Student: What surface does the binder cover on the archaeal small ribosomal subunit protein uS3?

The target sequence is MSSIKNILKTKIKKGEIYEYLAEKLKGAGFGGVDIFFTPMGTRVTIYAMRPGRVIGSRGRTIKEITEELEKRFGVENPNVTVAEIEVPELNPHVMAHRIAQALQRGVRHRRVAFWALRRIMDAGARGVEIEISGKLTSARHRTEKFSAGIMPKSGDLALKYVKVGKASVLLKSGVFGVKVKIYPPDAPMPEEVSIKSSEETAQESKAAEGTGSGEGSEGA

The starting minibinder is DFLDFLLIPEEPLSEDENKMLDVYFYRAMIRIFLARGEKDEEKKKKYEEVLEKAEEIIEKYQNGDTETFDEDVEELNKLIDEAFQ

Tutor: It covers an arginine-rich helix, the preceding loop and a nearby strand. Target residues F114, W115 and M121 offer nonpolar surface among R108, R110, R111 and R118. The binder has 85 residues, so higher numbers always belong to the target. All structures and effects here come from prediction rather than measurement, and real binding may differ.

Student: What does M29L do in the binder's second helix?

Tutor: It is predicted to improve binding. Leucine lies against the target's F114 and R118, as methionine does, and binder F33 now reaches R118, although N77 loses R110. A less flexible side chain may fill this space more economically. M29L enters the baseline.

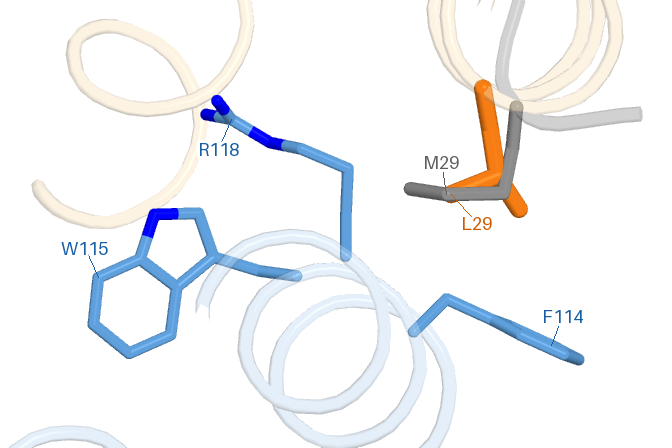
M29L beside target F114, W115 and R118, with the old side chain gray, the new one orange and target residues blue. Here and below, any dashes link polar atoms that lie close in one sampled model; some don't hold up in repeat predictions, and the text doesn't count them.

Student: And D1Y, at the N-terminus?

Tutor: Predicted affinity is lower. Aspartate forms a salt bridge with the target's R118, whereas uncharged tyrosine only grazes it, and the binder shifts. The lost charge pairing probably matters, so D1 stays.

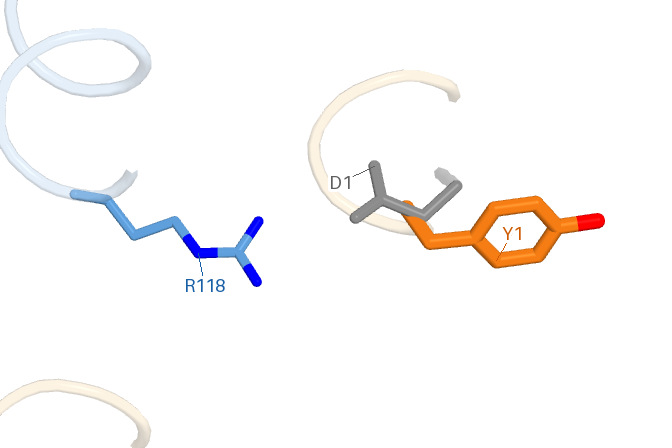
D1Y beside target R118.

Student: How does L21D+N77F+I80D fare?

Tutor: It is expected to reduce affinity sharply, leaving no reliable binding mode. In the baseline, L21 rests on the target's R111 and I80 on F114, while N77 skims R110. Charges at nonpolar contacts may be costly, but no substitution can be singled out.

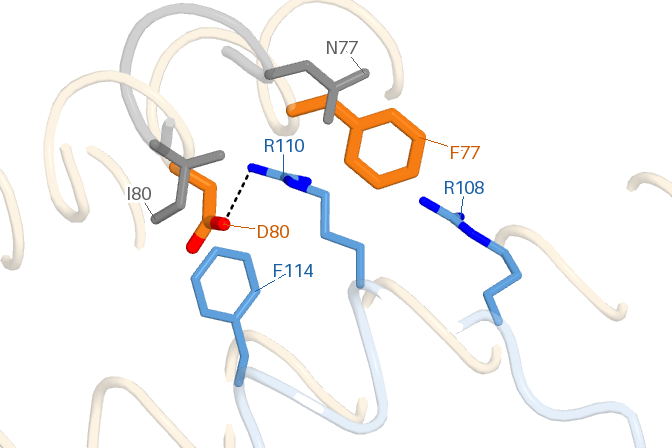
I80D and N77F with target R108, R110 and F114.

Student: What about F25I, in the second helix?

Tutor: It is predicted to impair binding severely. The F25 ring touches the target's R111, F114 and W115, and with isoleucine the binder cannot be placed with confidence. A shorter, branched side chain probably cannot span that surface.

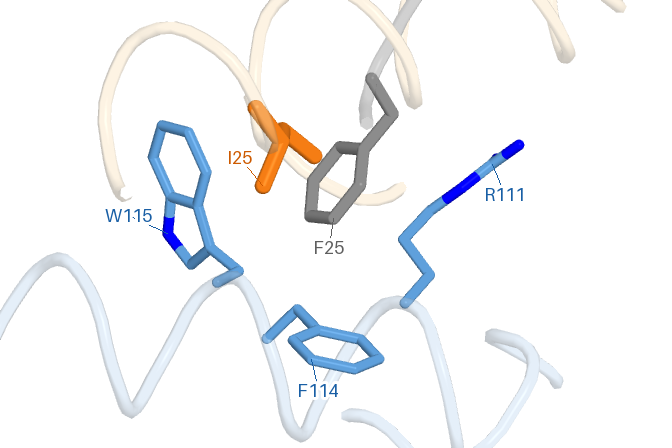
F25I among target R111, F114 and W115.

Student: Further along that helix, what does I32N do?

Tutor: Predicted affinity is essentially unchanged. Asparagine keeps isoleucine's contact with the target's R118 and adds a hydrogen bond to D122. That bond may only repay the cost of shedding water. The baseline keeps I32.

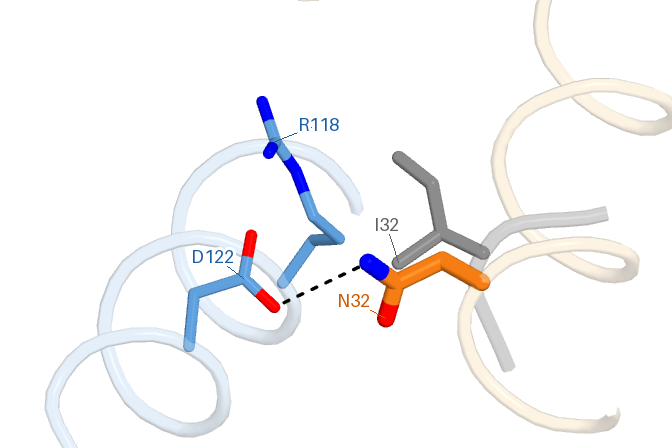
I32N beside target R118 and D122.

Student: What happens with I32Y+F33Y+F84D?

Tutor: Predicted affinity is far lower, and no dependable complex emerges. In the baseline, I32 meets the target's R118, F33 meets R118, M121 and A148, and F84 meets F114 and A148. Replacing the F84 ring with a charge could be harmful, though the tyrosines may contribute.

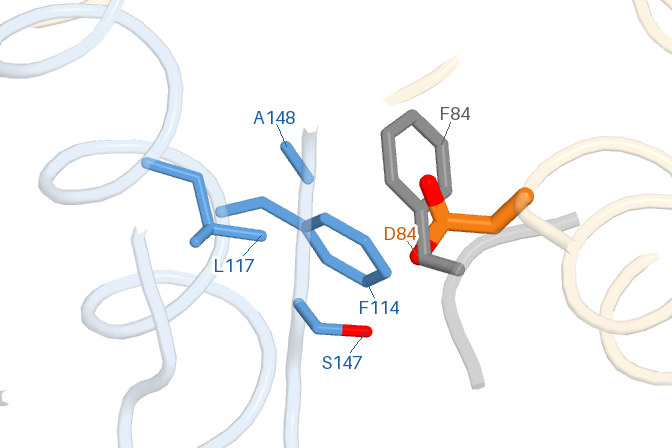
F84D with target F114, L117, S147 and A148.

Student: And L7V, in the loop after the first helix?

Tutor: It is expected to reduce affinity greatly. Leucine lies against the target's V107 and W115, but valine makes no lasting contact. The binder shifts, with F2 moving onto M95, R98 and W115, while D1 and L3 lose R118. Leucine's reach seems to anchor this segment.

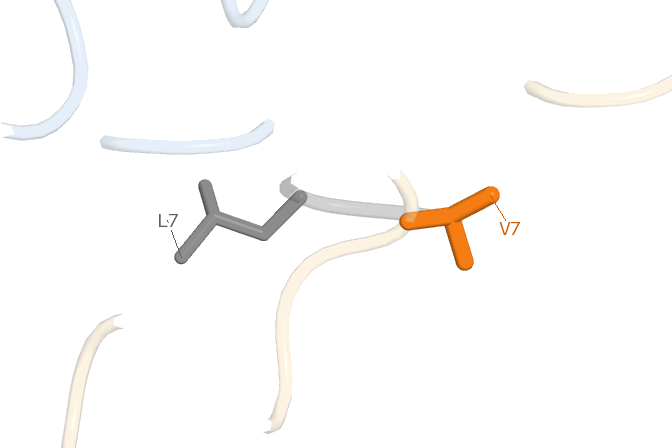
L7V, with the old binder overlaid on the new pose and no target residue near enough to show.

Student: How about L7I+F25Y+Q85R?

Tutor: This design is predicted to impair binding badly, and its placement is uncertain. It alters L7 against the target's V107 and W115, F25 against R111, F114 and W115, and terminal Q85, which has a backbone hydrogen bond with S147. This design alone cannot apportion the loss.

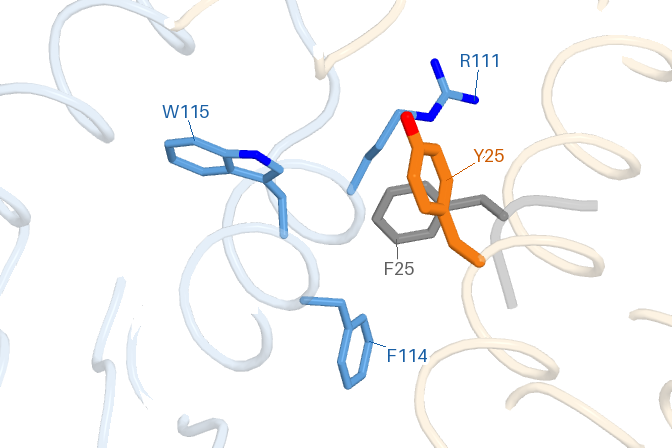
F25Y, from the combined design, among target R111, F114 and W115.

Student: What does F25Y do by itself?

Tutor: Predicted affinity is again far lower, with no trustworthy placement, so this substitution could account for the previous result. Tyrosine only adds a hydroxyl, but the site between the target's R111, F114 and W115 may lack room or a partner for it. F25 stays.

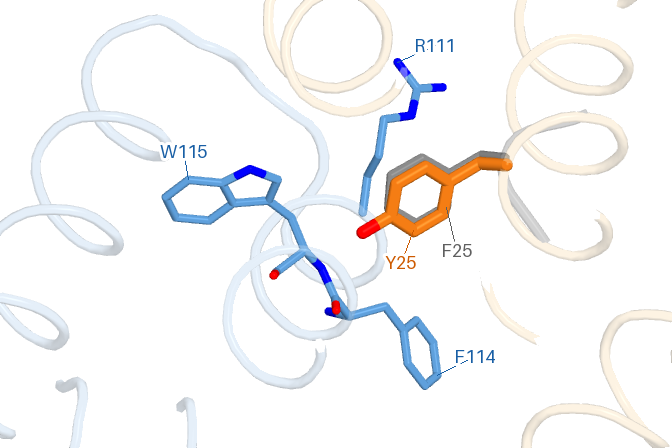
F25Y overlaid on the earlier design's pose, with target R111, F114 and W115.

Student: And F84V, in the fourth helix?

Tutor: It is predicted to impair binding. Valine still touches the target's F114 but loses A148 and the backbone hydrogen bond to S147. Binder F33 also leaves M121 and A148. The larger ring probably helps seat this end against the strand.

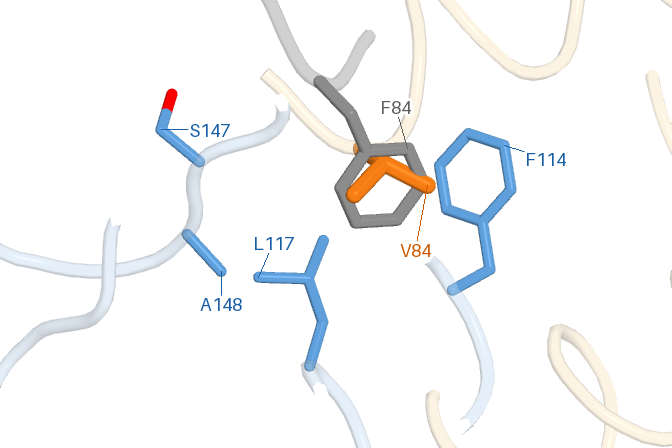
F84V with target F114, L117, S147 and A148.

Student: What comes of L6F+M20I+I32F?

Tutor: It is expected to enhance affinity substantially. F32 extends from the target's R118 onto M121 and D122. F6 makes a backbone hydrogen bond with R111, which L6 only brushes, while position 20 has no stable contact either way. Binder P9 and E10 also gain R105 and G106, respectively, although D4 loses its salt bridge to R118. Broader coverage by F32 is a plausible cause, but is not isolated. All three substitutions join the baseline.

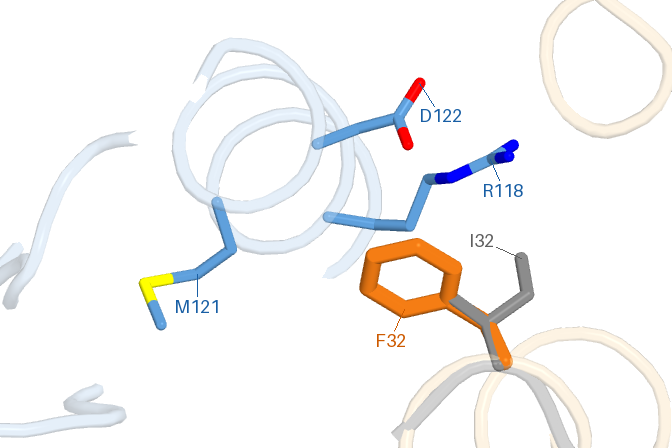
I32F beside target R118, M121 and D122.

Student: Next door, what does F33M do?

Tutor: Predicted affinity is lower. Phenylalanine covers the target's M121 and A148, while methionine hardly reaches A148, and binder R36 loses its hydrogen bond to the M121 backbone. A broad, rigid ring seems to fit better, so F33 stays.

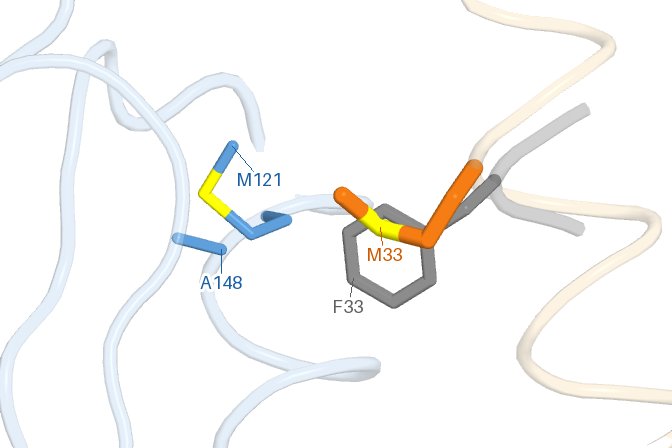
F33M beside target M121 and A148.

Student: And Y61F, in the third helix?

Tutor: It is expected to leave affinity about the same. Neither ring has a persistent target contact, which may explain why the hydroxyl matters little. Binder F33 gains R118 without evident benefit, and the baseline keeps Y61.

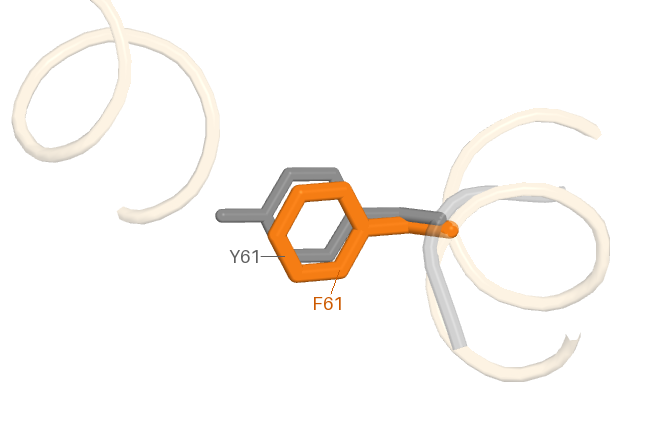
Y61F, with no target residue near enough to show.

Student: How does F25L+I80L+F84Y fare?

Tutor: It is predicted to impair binding markedly. L25 keeps the target's R111 but loses F114 and W115. L80 retains F114, and Y84 touches F114 and L117 but gives up the hydrogen bonds with S147. The loss fits the earlier sensitivity of position 25, though the causes remain entangled.

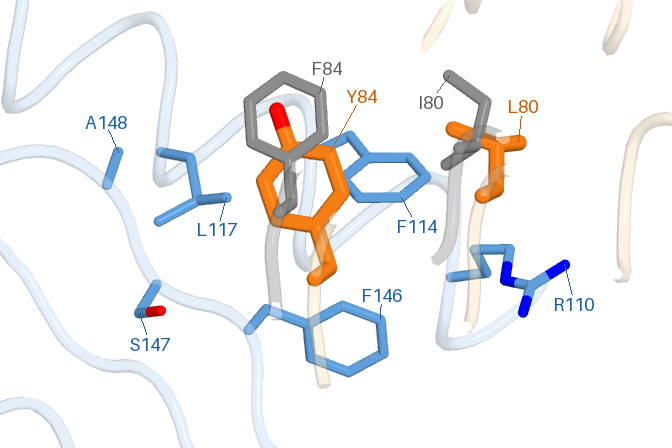
F84Y and I80L with target R110, F114, L117, F146, S147 and A148.

Student: What about D1N+P9A+N18A?

Tutor: Predicted affinity is much lower. N1 loses the salt bridge to the target's R118. P9 and N18 rest on R105 and R108, respectively, whereas the alanines only graze R111. Binder E10 also loses its backbone bond to G106. Lost charge and a looser loop could both contribute.

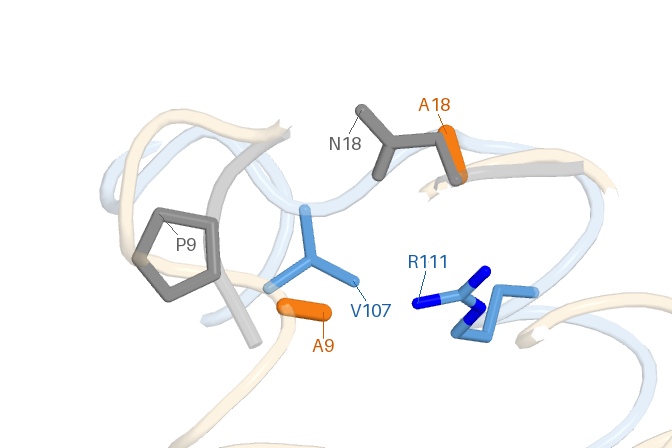
P9A and N18A near target V107 and R111, with the old binder overlaid on the new pose.

Student: And D1S+Y26Q+N77Q?

Tutor: This is expected to reduce affinity steeply, with no credible placement. It removes the charge that pairs D1 with the target's R118, and replaces Y26, which hydrogen-bonds to R110 and leans on F114. N77 only skims R110, so the other two are likelier causes, though neither is isolated.

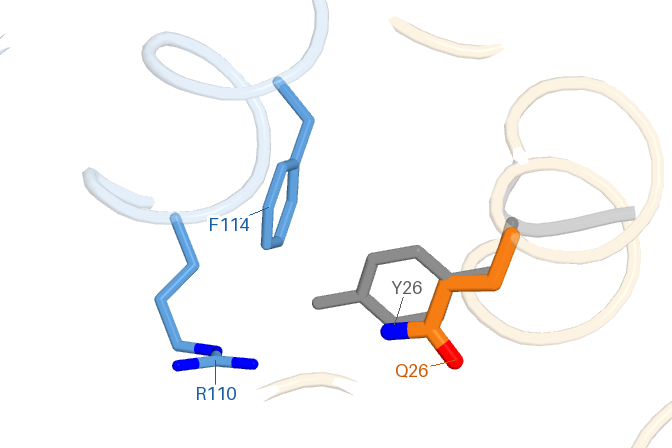
Y26Q beside target R110 and F114.

Student: Which design is best overall?

Tutor: The one carrying L6F+M20I+M29L+I32F. Its predicted affinity is far higher than at the start, and its interface is modelled with confidence.

Its sequence is DFLDFFLIPEEPLSEDENKILDVYFYRALIRFFLARGEKDEEKKKKYEEVLEKAEEIIEKYQNGDTETFDEDVEELNKLIDEAFQ

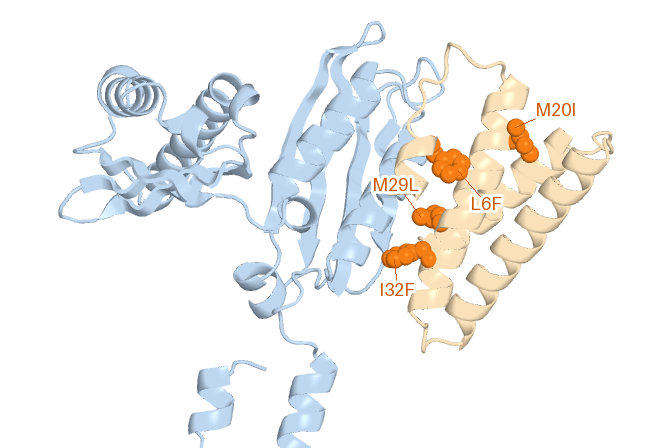
The final complex, with the target pale blue, the binder pale orange and side chains that differ from the start as orange spheres.

Student: What does this target want from a binder?

Tutor: The predictions favor closely fitted nonpolar side chains around the target's F114 and W115: phenylalanine at binder position 25, leucine at 7 and 29, and phenylalanine at 84, beside the strand. Toward M121 they favor phenylalanine at 33, and perhaps at 32, where the evidence comes from a combined design.

Around this core, the best design pairs acids with target arginines: D1 with R118, D4 with R119, E10 and E15 with R108, D22 with R108 and R111, and D81 with R110. Of these, only D1 is probed alone. Binder Y26, I80 and the loop around P9 also look worth keeping, on less direct evidence.

The predictions argue against shrinking the side chains at 7, 25, 33 or 84, adding a hydroxyl at 25, or removing the charge at 1. More tentatively, they disfavor putting acids in place of nonpolar contacts, even on such a positively charged surface.